User: The target is a putative oxidoreductase from Enterobacterales, possibly just one domain of it. Where does the antibody Fv sit on it?

Target sequence: MSDAIRVGLIGYGYASKTFHAPLIGGTPGMALTRVSSSEAGKVHADWPGVRVVSAAKDLLNDPDIELVVIATPNDTHFPLAKAALEAGKHVVVDKPFTVTLSQARELESLAKHCGRVLSVFHNRRWDSDFLTVRALINEGQLGGSVLL

Starting Fv: VH: DVQLQESGPSLVKPSQTLSLTCSVTGDSITKGKWSWIRKFPGNRLEYMGFVSYEGKTHYNPSLKSRISITRDTSKNQYYLDLNSVTTEDTATYYCANGKLNYWGQGTLVTVSA VL: DIVLTQSPATLSVTPGNSVSLSCRASQSIQRVLHWYQQKSHESPRLLIKYANILESGIPSRFSGSGSGTDFTLSINSVETEDFGMYFCQQGFTINLTFGGGTKLEIK

The predicted pose of the binder on its target:
């Protein structure tokens, strides 16, 4: 079996520790391999094999990372998702997606242009959100896919 | 339903470039990742790298200065070039899909003067 | 690189008996560990993916277990067609690595 989809997680607060990290680690075909956090010890206590970086840009510039999950404060969602898509990454954003409708429309257009998956994590759809993202990435669609 | 077949020379002289072709049927190389793996005498397997559906590559760092994996989507083929070979590159070379659940039959390449 | 250490190097078994093969990773690879069989003059064949998921078409006498650094492939009631080489492979990093293999041979 080839490599799992290597996932980078930006932010390791309550939502990441409780929902995103366990869901990623529990999804066959995905692996949590990078976390951007100021608290490396907190991450390593849960995930000893994960590399921690302090700056999100170091995670986004890592060629080994294919999918980025953004679980930081809401006002960071747009700039981080935009940067991740421009870096050629598939993106999942914690709810809410963006602060404005204009930001949401720009990200939608960018994901389609870059041929990348863009999705919003919904706590009512837990496992199904990551299973759907996995399927779309593994199919390798050139036109991109947006799941809001 | 996916079939892969390696082709190329069975003997290469030291310092030359080893060039192999993988022909794929039953699937399109415009989807997924497409890999090269080799097996040395003594049964050691080494992952060499892949080319993706987007044309992006990953190479094993031990080979990075010598390896190139390319593709031709119109022929549904992808290629391995390994330059500056030595006798230590003698191995059976396999192509495989990105999931490594479909493999070619393998081709033995001997590097000898 | 992530090093996978397989033990034993050779395992002799009488058909009908059960065996277990070990693979140990140099660091945690979560569950991203796969098992292959390779018989003489054949290509590798995927048996188990993600530590414990049986590949389609593989007999149910094969099973896998483990996570983190310690993994086991089990063959319940070995059959004559099961003799050959067994490799583990990690897919946790982009640079995939294989174990050194275990040879399963007739006792």
């Amino acid at each position: 079996m080839s490599d799992a989809i290597r996932v980078g997680l930006i932010g390791y607060g309550y939502a990441s520790k409780t929902f995103h990290a366990p869901l990623i680690g529990g999804t066959p075909g995905m692996a949590l391999t990078r976390v951007s956090s100021s608290e490396a010890g907190k991450v390593h206590a849960d995930w000893p094999g994960v590399r921690v970086v302090s700056a999100a840009k170091d995670l986004l510039n890592d060629p080994d990372i294919e999918l980025v999950v953004i679980a930081t404060p809401n006002d960071t969602h747009f700039p981080l998702a935009k940067a991740a898509l421009e870096a050629g990454k598939h993106v999942v954003v914690d709810k809410p997606f963006t602060v404005t409708l204009s930001q949401a429309r720009e990200l939608e257009s960018l994901a389609k242009h870059c041929g990348r998956v863009l999705s919003v994590f919904h706590n009512r759809r837990w496992d199904s959100d990551f299973l759907t993202v996995r399927a779309l990435i593994n199919e390798g669609q050139l036109g991109g896919s947006v799941l809001l | 339903d996916v079939q892969l077949q390696e082709s190329g020379p069975s003997l290469v002289k030291p310092s030359q470039t080893l060039s192999l072709t993988c022909s794929v049927t039953g699937d399109s190389i415009t989807k997924g990742k497409w890999s090269w793996i080799r097996k040395f005498p003594g049964n050691r397997l080494e992952y060499m790298g892949f080319v993706s559906y987007e044309g992006k590559t990953h190479y094993n760092p031990s080979l990075k200065s010598r390896i190139s994996i390319t593709r031709d989507t119109s022929k549904n083929q992808y290629y391995l070039d390994l330059n500056s070979v030595t006798t230590e590159d003698t191995a059976t070379y396999y192509c495989a899909n990105g999931k490594l659940n479909y493999w070619g039959q393998g081709t033995l390449v001997t590097v000898s003067a | 690189d992530i090093v996978l250490t397989q033990s034993p190097a050779t395992l002799s078994v009488t058909p009908g008996n059960s065996v277990s093969l070990s693979c140990r990773a140099s660091q945690s690879i979560q569950r991203v560990l796969h098992w292959y069989q390779q018989k003489s003059h054949e290509s590798p064949r995927l048996l188990i993916k993600y530590a414990n998921i049986l590949e389609s078409g593989i007999p149910s006498r094969f099973s896998g277990s483990g996570s983190g650094t310690d993994f086991t492939l089990s063959i319940n009631s070995v059959e004559t067609e099961d003799f050959g080489m067994y490799f583990c492979q990690q897919g946790f990093t982009i640079n995939l690595t294989f174990g050194g293999g275990t040879k399963l041979e007739i006792k």

Advisor: It covers the target's N-terminus, Met1 to Arg6, the stretch from Pro28 to Thr33 and the loop around Trp47, reaching out to Glu66 and Arg116. H: and L: mark heavy- and light-chain residues, target residues have no prefix, and numbering is sequential along each chain. All structures here are predictions, and every outcome is computed from them rather than measured.

User: What do H:L100G and L:Q30F do in the first round?

Advisor: The design ranks far higher, and both are kept. L:Phe30 trades glutamine's hydrogen bond to the Leu32 backbone for broader contact from Trp47 to Val50. H:Leu100 lay against Met1 and Ser2, whereas glycine only grazes Met1, and H:Lys33 and H:Ser35 now hydrogen-bond to Ser2. Extra room for the N-terminus may help, but neither mutation is tested alone.

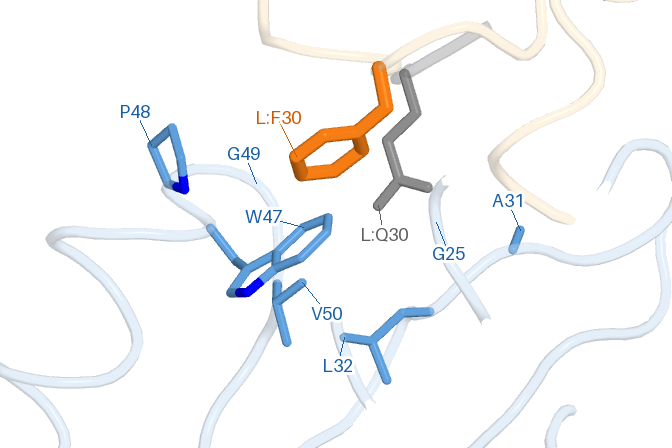
L:Q30F near target Trp47 to Val50, with the old side chain gray, the new one orange and target residues blue. Throughout, dashed lines are the polar contacts of just the one model drawn; only those that persist from model to model count as bonds in the text.

User: On that design, what about H:G98S, L:F30I and L:F92Y?

Advisor: The modelled interface deteriorates sharply, so they are dropped. L:Ile30 retains only Trp47 from that loop. H:Ser98 keeps the backbone bond to Ser2 but loses those to Met1 and Asp3. L:Tyr92 adds a bond to the Leu32 backbone, apparently too little to compensate.

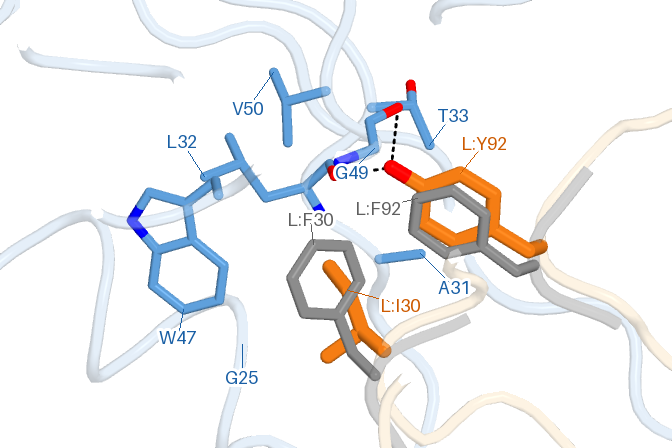
L:F92Y and L:F30I beside target Leu32, Thr33 and Trp47.

User: And L:G91D by itself?

Advisor: It ranks higher and joins the best design so far. Glycine offered just a backbone bond to Arg6. Aspartate keeps that, adds a salt bridge to Arg6 and hydrogen-bonds to the backbone of Asp3 and Ala4. A short carboxylate seems well suited to backbone amides beside a positive charge, even though some heavy-chain bonds to Ser2 and Asp3 disappear.

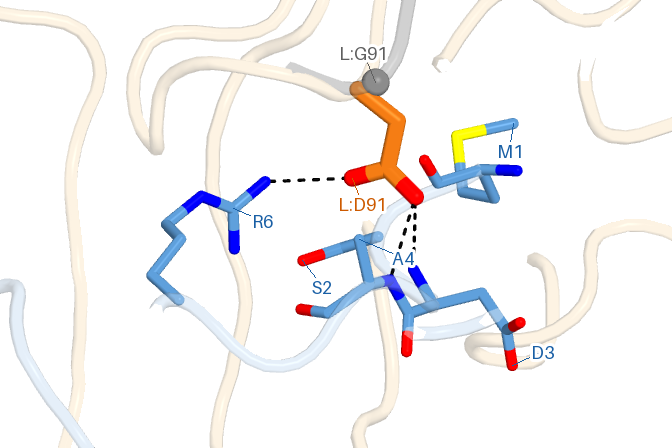
L:G91D with target Met1 to Ala4 and Arg6.

User: How do H:T30S, H:G98R and L:T93Q fare?

Advisor: They rank far lower and are discarded. The complex cannot be placed reliably, so new contacts are unknown. Previously H:Thr30 had no stable contact, while H:Gly98 and L:Thr93 bonded through their backbones to Ser2 and Arg6 respectively. Arginine might crowd the N-terminus, but that is a guess.

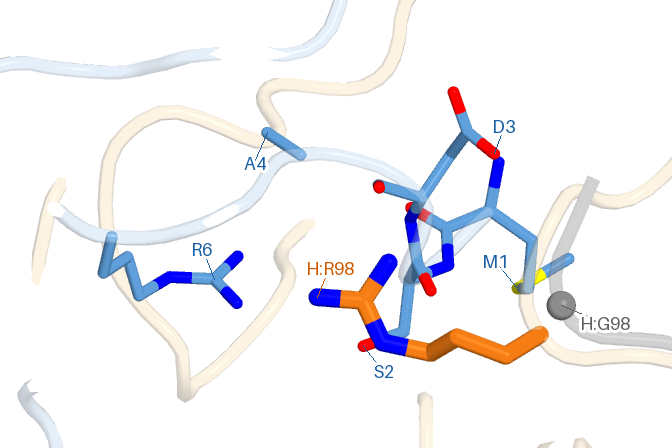
H:G98R laid onto the earlier design's pose, near target Ser2, Asp3 and Arg6.

User: What happens with H:K99E, L:Q89H and L:F92W?

Advisor: This round also ranks far lower, with no trustworthy binding geometry, and nothing is kept. L:Gln89 had hydrogen-bonded to the Met1 backbone, H:Lys99 had brushed Met1 and Asp3, and L:Phe92 had covered Ala31 to Thr33. Glutamate near Asp3 could be repulsive, though the cause remains open.

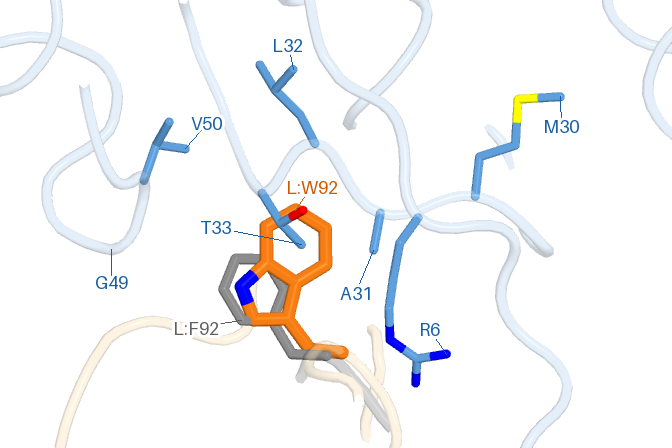
L:F92W laid onto the earlier design's pose, near target Ala31 to Thr33.

User: What about L:T93S alone?

Advisor: The ranking is essentially unchanged, and threonine stays. Both residues bond to Arg6 through their backbone, which probably explains why the methyl group matters little.

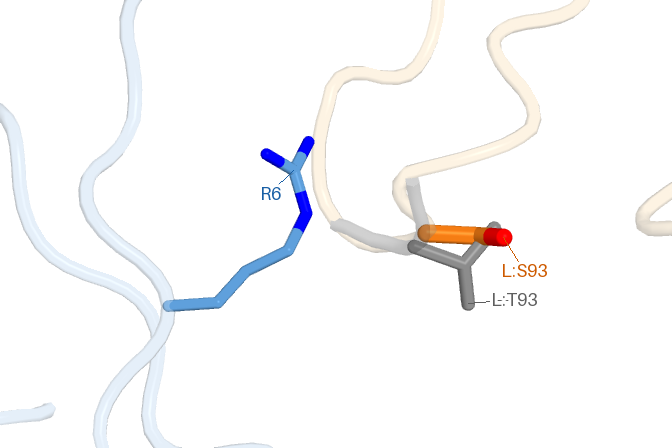
L:T93S beside target Arg6.

User: Suppose L:F30Q, L:F92W and L:T93S come together?

Advisor: The modelled interface improves, and all three carry forward. In CDR-L3, L:Trp92 keeps phenylalanine's contacts, reaches Val50 and hydrogen-bonds to the Leu32 backbone, as an indole NH can. The restored L:Gln30 gives up Pro48 and Val50 but also bonds to Leu32, while L:Ser93 still holds Arg6. The gain may come from positions 30 and 92 sharing this patch. Tryptophan's presence here also suggests that it was not the sole problem in round five.

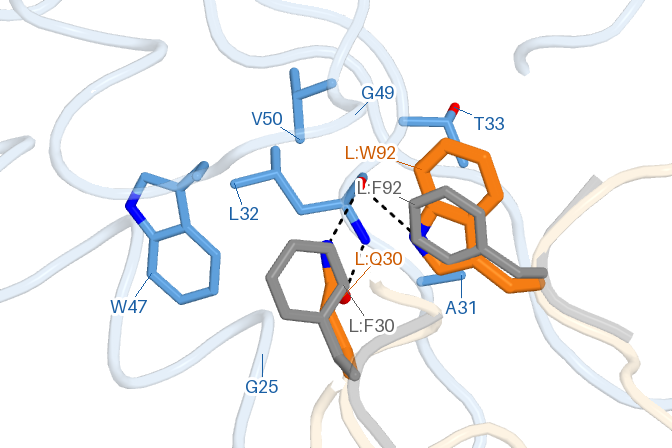
L:F92W and L:F30Q around target Leu32, Trp47 and Val50.

User: From there, what do H:F50E, L:Y50L and L:D91E give?

Advisor: A far lower rank, so the best design so far stands. L:Leu50 still touches Pro28 and Gly29 but lacks tyrosine's hydrogen bonds to Asp3 and Ala4. L:Glu91 bonds to the N-terminal backbone yet loses the Arg6 salt bridge, so charge alone seems insufficient. H:Glu50 loses phenylalanine's faint contact with Ser2.

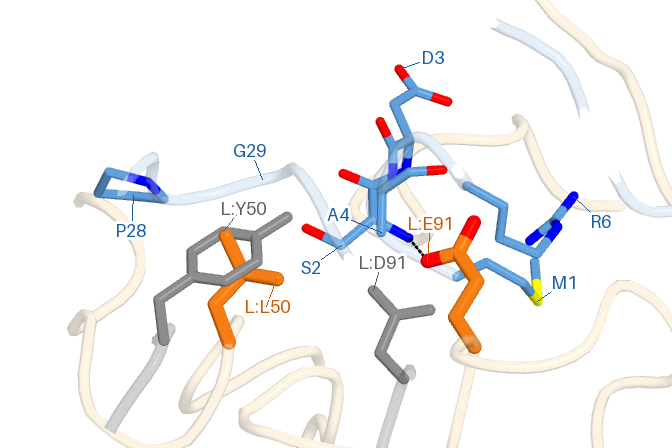
L:D91E and L:Y50L near target Asp3, Ala4, Arg6 and Pro28.

User: And L:Q30S with L:D91F?

Advisor: The modelled interface deteriorates badly, and both are set aside. Serine, presumably too short, loses Leu32 and Trp47. L:Phe91 rests against Met1 and Ala4 but cannot supply aspartate's salt bridge or side-chain hydrogen bonds. Several framework contacts with Met1 also vanish.

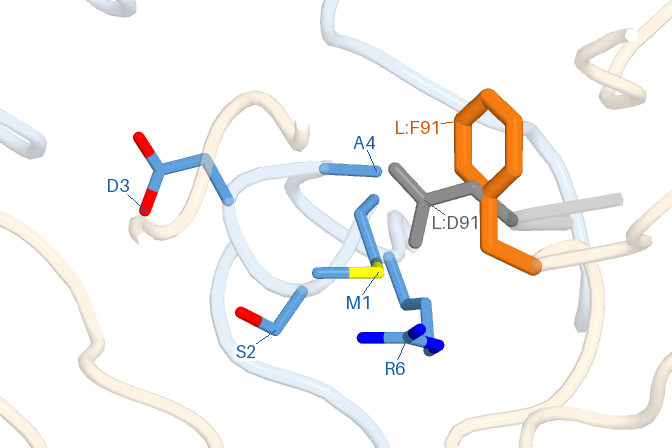
L:D91F with target Met1, Ala4 and Arg6.

User: What does L:W92V do?

Advisor: It ranks lower, so tryptophan remains. Valine preserves the backbone bond to Arg6 but loses Ala31 to Thr33, Gly49 and Val50, including the Leu32 hydrogen bond. As a single mutation, it is good evidence that the large ring contributes to predicted binding.

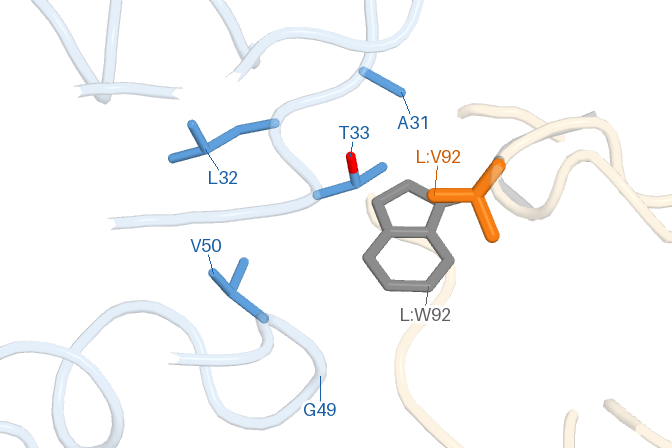
L:W92V facing target Ala31 to Thr33, Gly49 and Val50.

User: How about H:G32A, H:G98S and L:N52S?

Advisor: The modelled interface holds about level, and none is adopted. H:32 and L:52 make no lasting target contact before or after. H:Ser98 keeps the backbone bond to Ser2 and adds one to Met1, while H:Lys33 swaps its Glu66 salt bridge for bonds to Ser2. Serine therefore seems tolerable at H:98 in this setting.

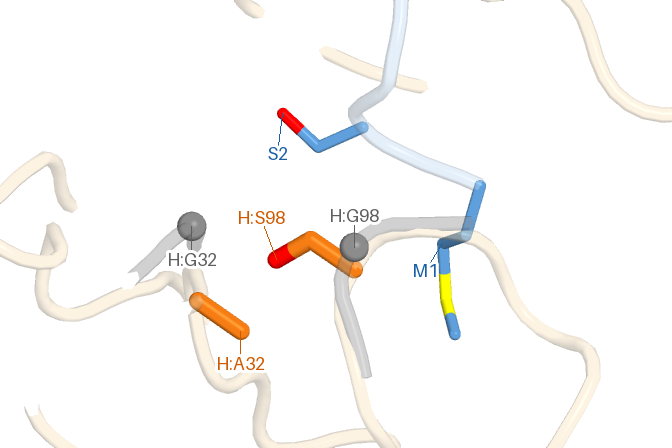
H:G98S and H:G32A, shown with target Met1 and Ser2.

User: And H:G98Y?

Advisor: That design ranks far lower, and glycine stays. Tyrosine goes beyond glycine's bond to Ser2, contacting Met1 and Asp3 and hydrogen-bonding to Arg6. However, L:Asp91 loses contacts with Ser2, Asp3 and Ala4. The bulky ring seems to disturb the light chain's grip on the N-terminus.

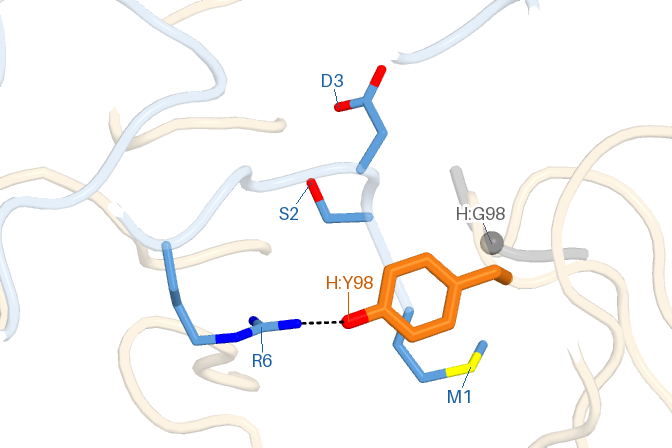
H:G98Y among target Met1, Ser2, Asp3 and Arg6.

User: What comes of H:E54S and L:S28R?

Advisor: The modelled interface deteriorates, so neither is kept. In CDR-H2, serine forfeits the salt bridge to Arg116. L:Arg28 leans on Pro48 and Gly49, where serine only skimmed Pro48, but L:Trp92 loses Gly49 and its Leu32 bond. Either loss could be responsible.

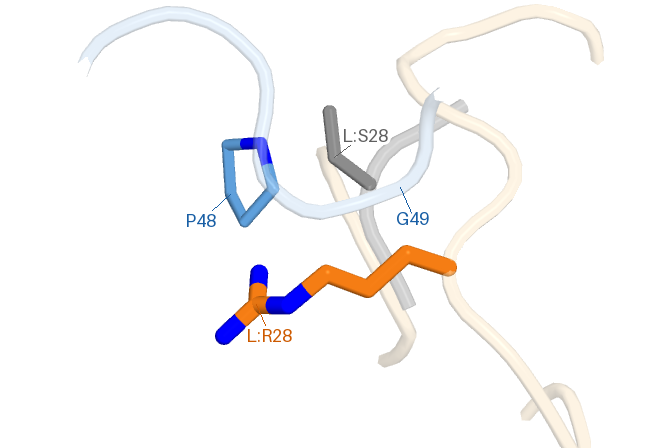
L:S28R beside target Pro48 and Gly49.

User: What about L:Y50T, L:Q89L and L:D91W?

Advisor: Together they rank lower and are dropped. L:Thr50 loses all of tyrosine's contacts, and L:Leu89 touches Met1 without glutamine's hydrogen bond. L:Trp91 reaches Gly29 and Met30 but gives up the Arg6 salt bridge and the bonds to Asp3 and Ala4. Nonpolar contact appears a poor substitute for these polar links.

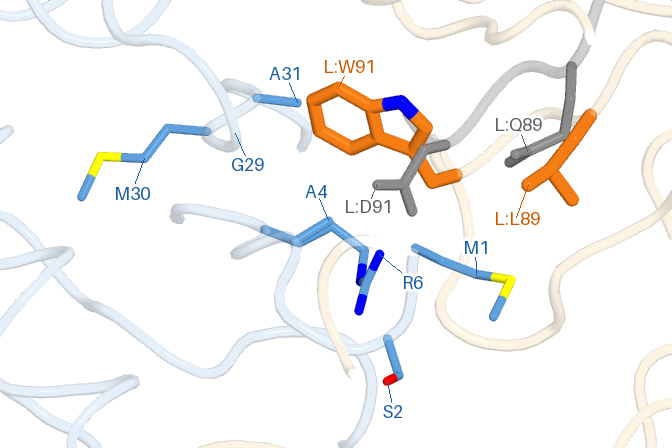
L:D91W and L:Q89L near target Met1, Ala4, Arg6 and Met30.

User: And H:N97D, H:G98P and L:Y50R?

Advisor: This combination ranks lower than the best design so far. H:Asp97 grazes Met1 as asparagine did, and H:Pro98 retains the Ser2 backbone bond. L:Arg50 bonds to the Gly25 and Met30 backbones instead of Asp3 and Ala4. That shift may be costly, though the heavy-chain mutations could contribute too.

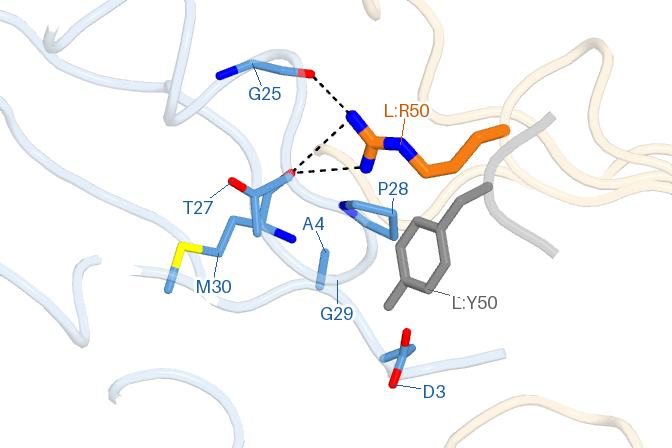
L:Y50R among target Asp3, Ala4, Gly25, Pro28 and Met30.

User: Which design is best overall?

Advisor: The one from round seven, which ranks far higher than the start and has a confidently predicted interface. It carries H:L100G, L:G91D, L:F92W and L:T93S, with L:30 back at glutamine.

Final Fv: VH: DVQLQESGPSLVKPSQTLSLTCSVTGDSITKGKWSWIRKFPGNRLEYMGFVSYEGKTHYNPSLKSRISITRDTSKNQYYLDLNSVTTEDTATYYCANGKGNYWGQGTLVTVSA VL: DIVLTQSPATLSVTPGNSVSLSCRASQSIQRVLHWYQQKSHESPRLLIKYANILESGIPSRFSGSGSGTDFTLSINSVETEDFGMYFCQQDWSINLTFGGGTKLEIK

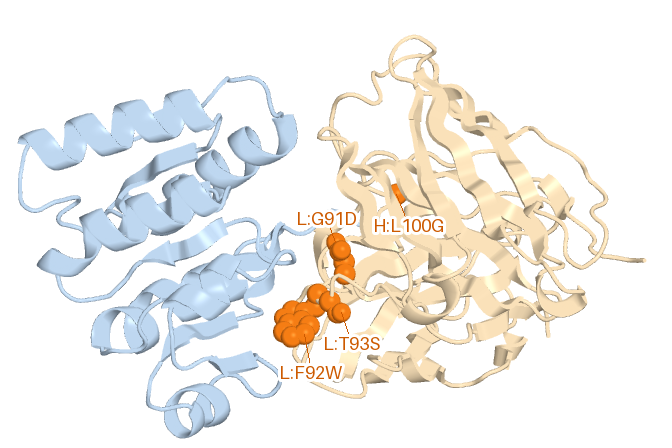
The final complex, with the target pale blue, the binder pale orange and side chains that differ from the start as orange spheres.

User: So what does this target want from a binder?

Advisor: The predictions favor room for its N-terminus between the two chains. Met1 nestles against H:Ile37, H:Tyr47, H:Trp103, L:Leu96 and L:Phe98, with its backbone held by L:Tyr36 and L:Gln89. Nearby they favor a small residue at H:98, and glycine at H:100, although that mutation is never isolated.

The clearest preferences are aspartate at L:91, linking the N-terminal backbone with Arg6, and a large aromatic at L:92, with tryptophan spanning Ala31 to Thr33, Gly49 and Val50. Serine or threonine serves at L:93. Evidence from combined mutations also supports L:Gln30 beside that tryptophan, L:Tyr50 for Asp3 and Ala4, and H:Glu54 opposite Arg116.

The predictions argue against bulk at H:98, shrinking L:92 to valine, and trading the polar links of L:50 and L:91 for nonpolar contact.